# Fitting a Minibinder to a DUF2249 Domain

A leucine on a target helix lies at the heart of this site, met by side chains from neighboring binder strands. The target is a DUF2249 domain-containing protein from Aquisalimonas, and its partner is a 67-residue minibinder. All structures and effects here come from computational prediction, and none has been confirmed by experiment.

Target sequence: MAHTVPKSALEHQYTAVLDLRVHDPRERLPLLELTLGALTPGEDLLLVTDAEPERLRGHIHERYAGVYTWEQLESGPVLWRARLLRLSPDNPA

Starting binder: MIYINVFIDEKGNVLKVVAMTEDGEPISREEALRYLAKKGLNYTVRKDVPKNPRYEVHSVVIPEELQ

Here is the predicted structure of the unmutated complex.
Amino acid sequence: MAHTVPKSALEHQYTAVLDLRVHDPRERLPLLELTLGALTPGEDLLLVTDAEPERLRGHIHERYAGVYTWEQLESGPVLWRARLLRLSPDNPA
Amino acid sequence: MIYINVFIDEKGNVLKVVAMTEDGEPISREEALRYLAKKGLNYTVRKDVPKNPRYEVHSVVIPEELQ
């Protein structure tokens, strides 16, 4: 057991990274959904945006309740980063 | 519109491809790769997927030609 915490333990290693900054805002939800659908339970996504992702977050909470979590890691004003985790639940309704 | 997400390792090799039309109909990996090649985007497909993979998602949106 190391007596120091490695810096990598403070920087989580994500399964996938999706940077939406280069995409038209109207295309961002379809791209996000396509990415999330490719994750298996226990995998996660680092989502990077150049604006507050309120609409994306709301959609995920509305349509995918209990399937993914949303943890906002950085909230601007330049860069927004969120961790989305595919949960490993019983068969969700 | 055609949405293509290419899941790429740290070396730029493709581990996974998912694609769909804007109506949500799936597009095969082979067809998606053909669209990407027409855009000059050529990828090396990696056959040895690691146990705990790390992907960068490269998203390409290809508009349907209407002209």

That leucine is L34. The binder's first two strands cover the target helix around it, while the third pairs with the target backbone at T15 and V17. Every substitution below is in the binder, and each mutant is compared with the parent, the best design so far.

## N5→I/K16→P

What do isoleucine in strand 1 and proline in strand 2 do? They are predicted to destabilize the complex severely. Binder N5 hydrogen-bonds to target T35 and the L31 backbone, and binder K16 to the target's A38 backbone. Neither new side chain can form such bonds, which may explain why the mutant has no reliable placement.

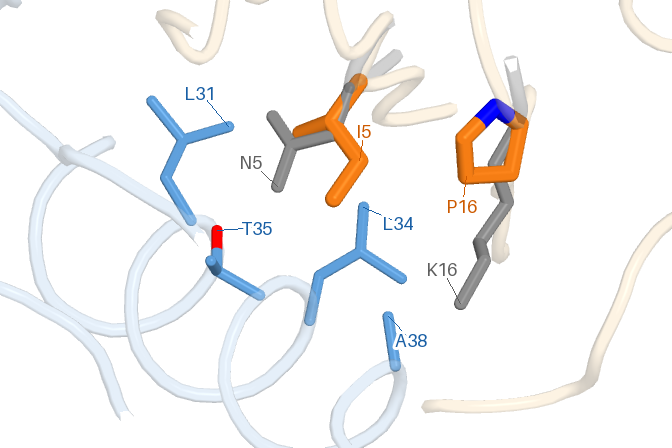
N5→I/K16→P near target L31, L34, T35 and A38, with old side chains gray, new ones orange and target residues blue. Each close-up shows one of several predicted models, with close polar atoms joined by dashes; the description keeps to bonds found in a majority of the models.

## V61→K

How does lysine fare in strand 3? It underperforms badly in silico. Binder V61 rests against target E27 and L31, whereas the mutant's position is uncertain. Lysine could in principle pair with the glutamate, but its charge may suit the leucine poorly.

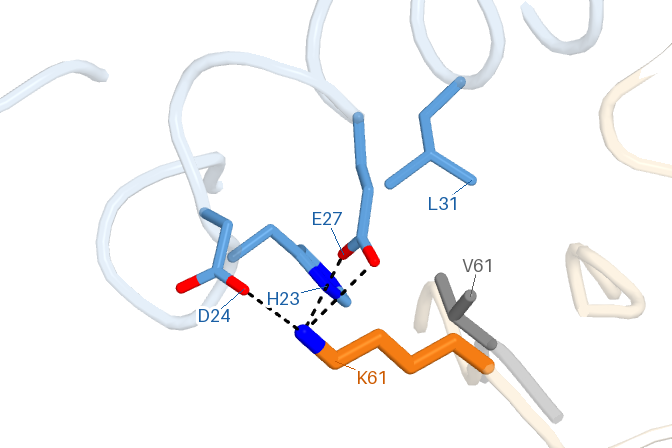
V61→K beside target H23, D24, E27 and L31.

## V18→M

What if strand 2 carries a longer hydrophobic side chain? V18→M is predicted to be harmless but no improvement, so valine stays. Methionine keeps the contacts with target L34 and A38 and adds G37, suggesting some room here.

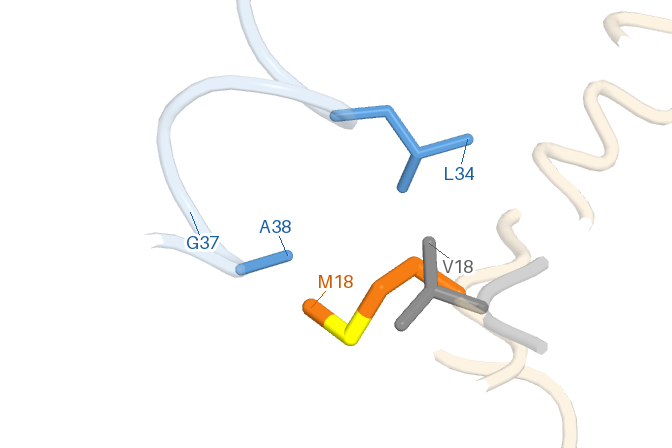
V18→M beside target L34, G37 and A38.

## I4→D/E56→A

What happens when strand 1 gains an acid and strand 3 loses one? The pair is predicted to be very harmful, leaving no dependable binding mode. Binder I4 and E56 only graze target L34 and V17, respectively, so contacts explain little. Aspartate may disturb the binder's own fold.

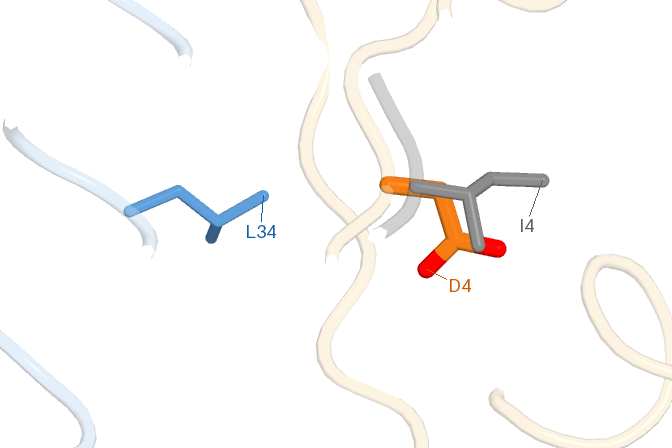
I4→D near target L34, overlaid on the parent's pose.

## Y3→P/A19→Y

How do proline in strand 1 and tyrosine in strand 2 compare with the parent? Together they underperform by a wide margin in silico, with no clear docking. Binder Y3 covers target E27, P30 and L31, while binder A19 just brushes target L34. Proline removes an aromatic surface and a backbone hydrogen-bond donor, though the new tyrosine's bulk could also contribute.

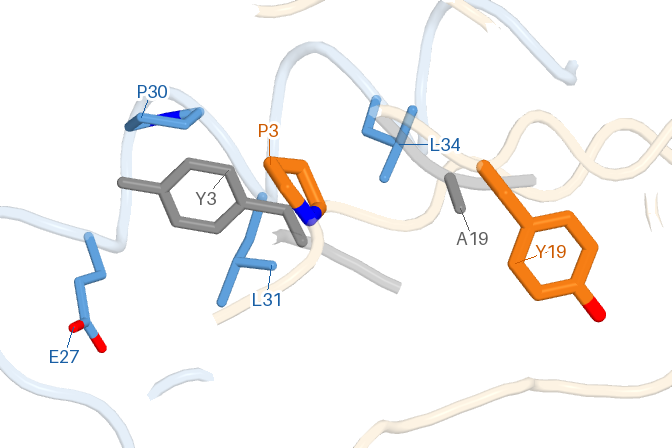
Y3→P/A19→Y on the parent's pose, near target E27, P30, L31 and L34.

## S59→Q

What comes of exchanging serine for glutamine in strand 3? This is predicted to destabilize the complex greatly. Binder S59 nestles against target H23 and L31, but the mutant cannot be placed with confidence. Both side chains are polar, so size is the likely problem.

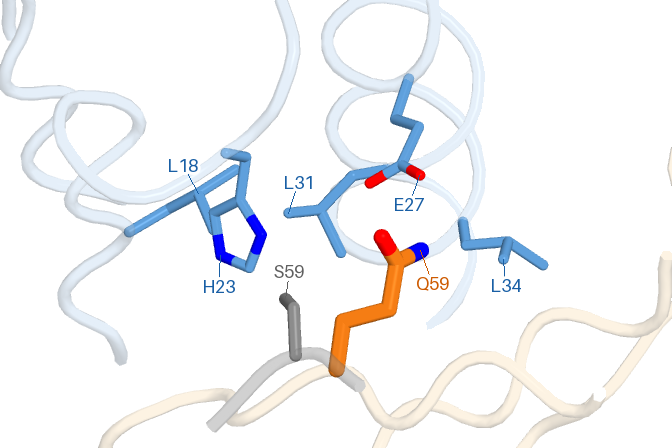
S59→Q among target L18, H23, E27, L31 and L34.

## R54→N/V57→Y

What about asparagine in a loop and tyrosine in strand 3? The mutant underperforms heavily in silico, and its docking is unresolved. Binder R54 hydrogen-bonds to target Q13, while binder V57 pairs backbones with target V17 and touches L18. Tyrosine might crowd that pairing, or asparagine might fall short of the glutamine.

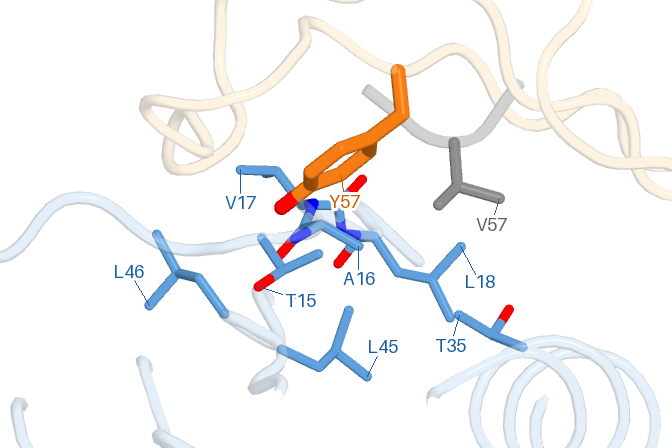
V57→Y on the parent's pose, near target T15, A16, V17 and L18.

## Y3→N/Y55→V

What follows when tyrosines in strands 1 and 3 both shrink? The change is predicted to be highly harmful. Binder Y3 lies on the target helix, and binder Y55 covers target T15 and A16 while joining the backbone pairing. No trustworthy arrangement remains, perhaps because the smaller side chains bury too little surface.

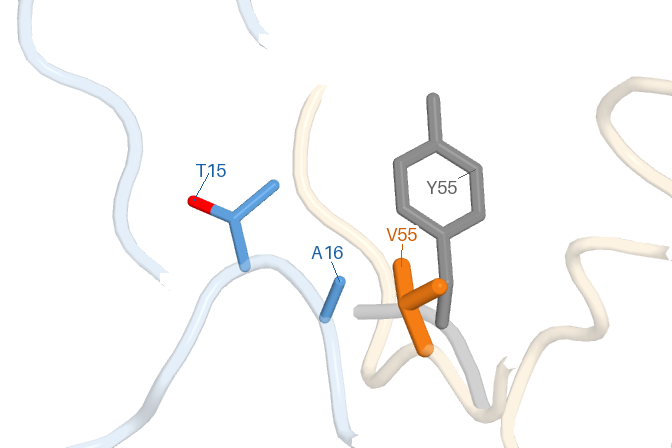
Y55→V beside target T15 and A16, overlaid on the parent's pose.

## E56→L/V61→W

How does a more hydrophobic strand 3 behave? Leucine and tryptophan together are predicted to destabilize the complex strongly, leaving its geometry uncertain. Binder E56 hardly meets the target, but binder V61 sits against target E27 and L31, where tryptophan may be too large.

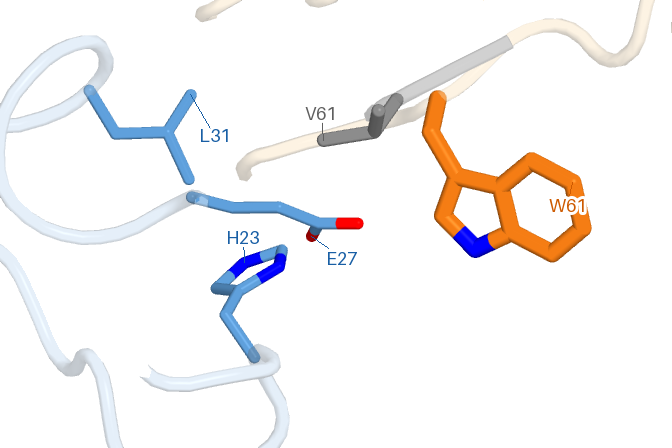
V61→W beside target H23, E27 and L31.

## E56→H/V57→E

What if strand 3 takes histidine, with glutamate next door? This mutant sharply underperforms in silico and finds no convincing fit. Glutamate puts a charge where binder V57 meets the nonpolar target V17 and L18. That is a plausible cost, although histidine's share is unknown.

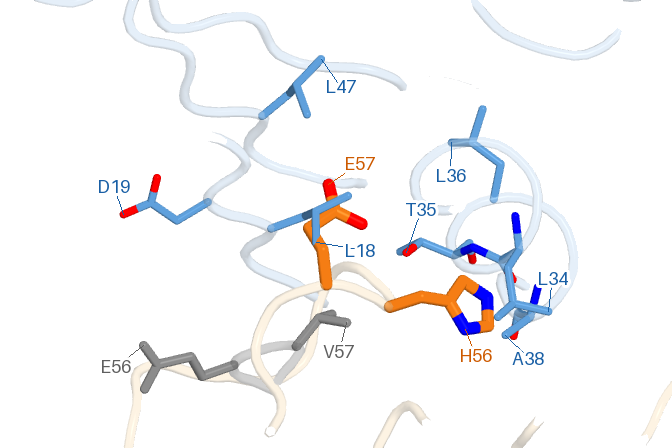
E56→H/V57→E on the parent's pose, with target residues including L18, D19, L34 and T35.

## I4→M/K16→R

How do conservative substitutions in strands 1 and 2 fare? They are predicted to be harmful, and the mutant's placement is doubtful. Binder I4 skims target L34, and binder K16 bonds to the target's A38 backbone. The replacements keep similar chemistry, so these contacts offer no clear explanation.

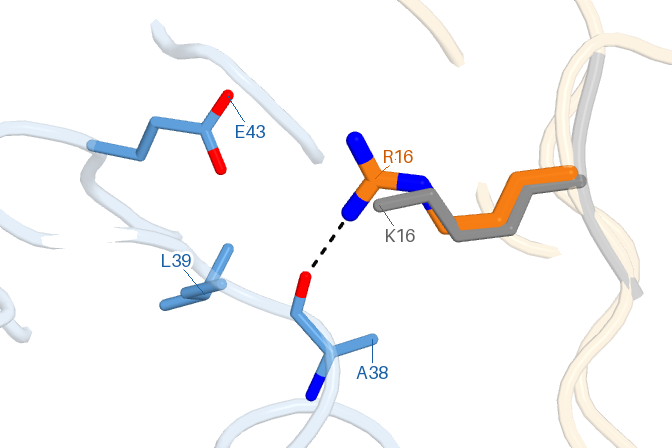
K16→R near target A38, L39 and E43.

## A37→E

What does glutamate do in the binder's helix? It is predicted to stabilize the complex, and this mutant becomes the parent. Neither alanine nor glutamate touches the target consistently, so direct contacts do not explain the gain.

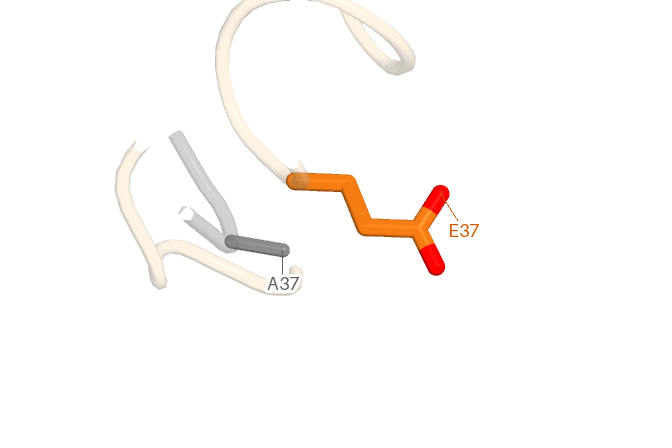
A37→E, with no target residue near enough to draw.

## L15→Y/K51→E

What results from tyrosine in strand 2 and a charge reversal in a loop? The mutant outperforms the parent in silico, and both substitutions carry forward. Neither position holds a lasting target contact, before or after. Elsewhere, binder K16 gains a salt bridge to target E43, and binder F7 and P53 reach target A16 and T15, respectively. The pair may act indirectly by adjusting how the binder sits.

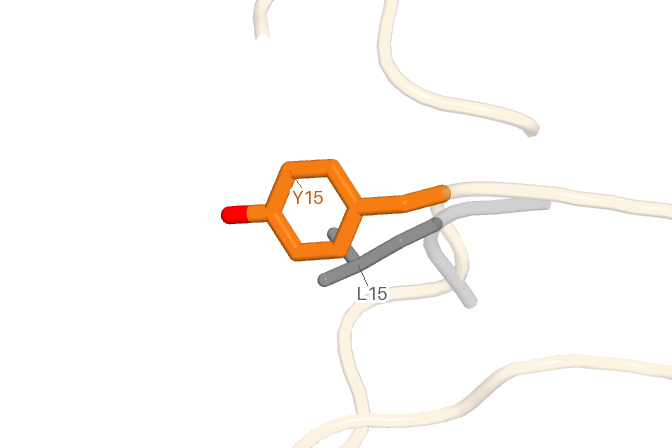
L15→Y, with no target residue within drawing range.

## E56→Y

How does tyrosine alone fare at this strand 3 position? It is predicted to be very harmful. Like glutamate, it only grazes target V17. Meanwhile, binder K16, P53 and Y55 lose their respective contacts with target E43, T15 and A16, which probably accounts for the drop.

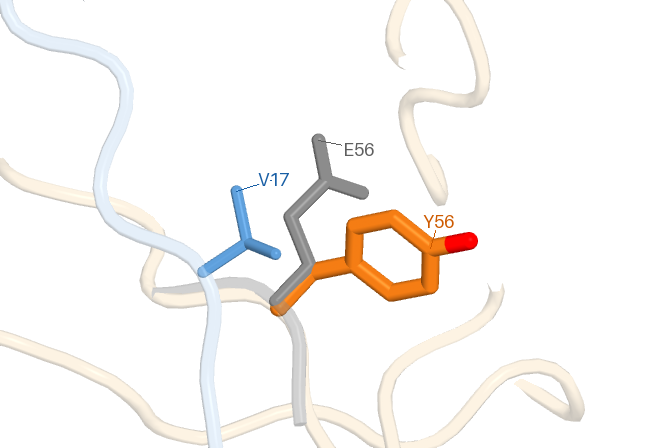
E56→Y beside target V17.

## N42→K/E56→Y

What if a loop lysine accompanies that tyrosine? The mutant underperforms in silico, so the parent stays. Binder position 42 makes no regular target contact either way. Binder Y56 now leans on target V17, binder V49 meets target V48, and binder E51 reaches target Y14 and L46. However, the same contacts with target E43, T15 and A16 disappear, apparently outweighing these gains.

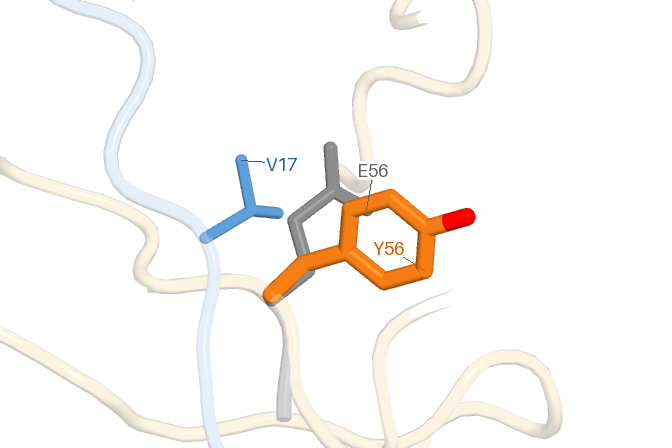
E56→Y in the double mutant, beside target V17.

## N5→Y/R54→L

What do tyrosine in strand 1 and leucine in a loop bring? They are predicted to destabilize the complex drastically, and no credible docking emerges. Tyrosine may be too bulky where binder N5 meets target L31, L34 and T35. Leucine, for its part, offers target Q13 no polar side chain.

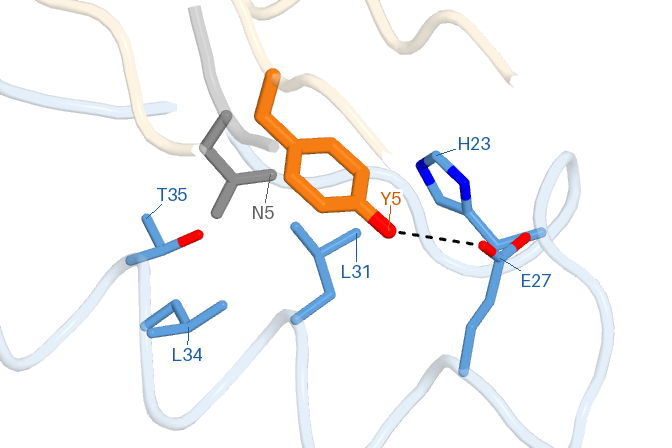
N5→Y among target H23, E27, L31, L34 and T35.

## N5→A/E56→Y

How does alanine in strand 1 combine with tyrosine in strand 3? The pair is predicted to be helpful, and both are kept. Binder A5 gives up asparagine's hydrogen bonds but still touches target L34, while binder Y56 settles against target V17. Binder S59 gains a hydrogen bond to target H23, binder V61 leaves target L31, and the salt bridge survives.

Since E56→Y alone does much worse in the same parent, N5→A makes the difference in this setting. Perhaps the smaller side chain lets the sheet seat itself differently.

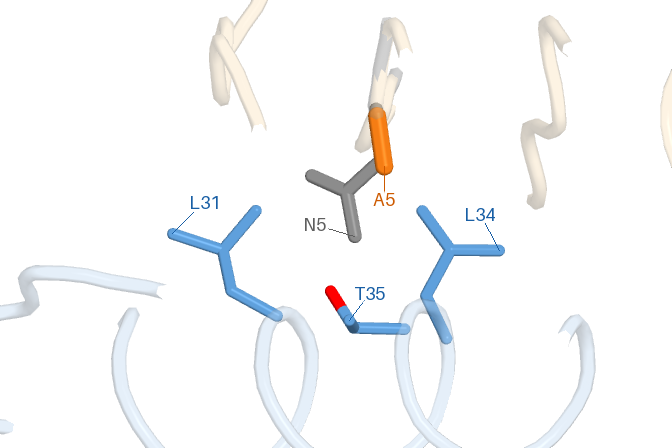
N5→A beside target L31, L34 and T35.

## What this target wants

The best design carries N5→A/L15→Y/A37→E/K51→E/E56→Y and far outperforms the start in silico, with a confidently predicted interface.

Final binder: MIYIAVFIDEKGNVYKVVAMTEDGEPISREEALRYLEKKGLNYTVRKDVPENPRYYVHSVVIPEELQ

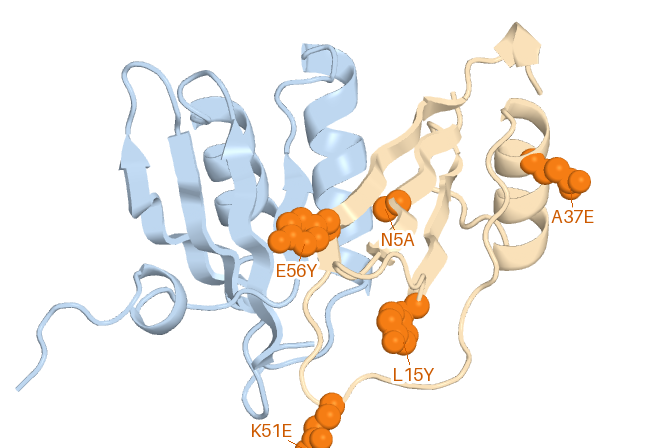
The final complex, with the target pale blue, the binder pale orange and substituted side chains as orange spheres.

The predictions favor a sheet with a largely hydrophobic face toward the target helix. Binder Y3 and F7 supply aromatic rings, and binder A5, V18 and M20 gather around target L34. Position 18 tolerates methionine, while a small residue suits position 5, at least alongside Y56.

Along the target strand, they favor backbone pairing through binder Y55 and V57, followed by a small polar S59 at target H23 and a compact V61 at target E27. At the rim, binder K16 offers a positive charge to target E43, and binder P53 and R54 meet target T15 and Q13.

The clearest things to avoid are glutamine at 59, lysine at 61, and tyrosine at 56 without alanine at 5. Strand prolines, acids at 4 or 57, and large rings at 5, 57 or 61 also look unfavorable, though each appears only in a double mutant. Positions away from the interface deserve attention too, since substitutions there can improve predicted binding.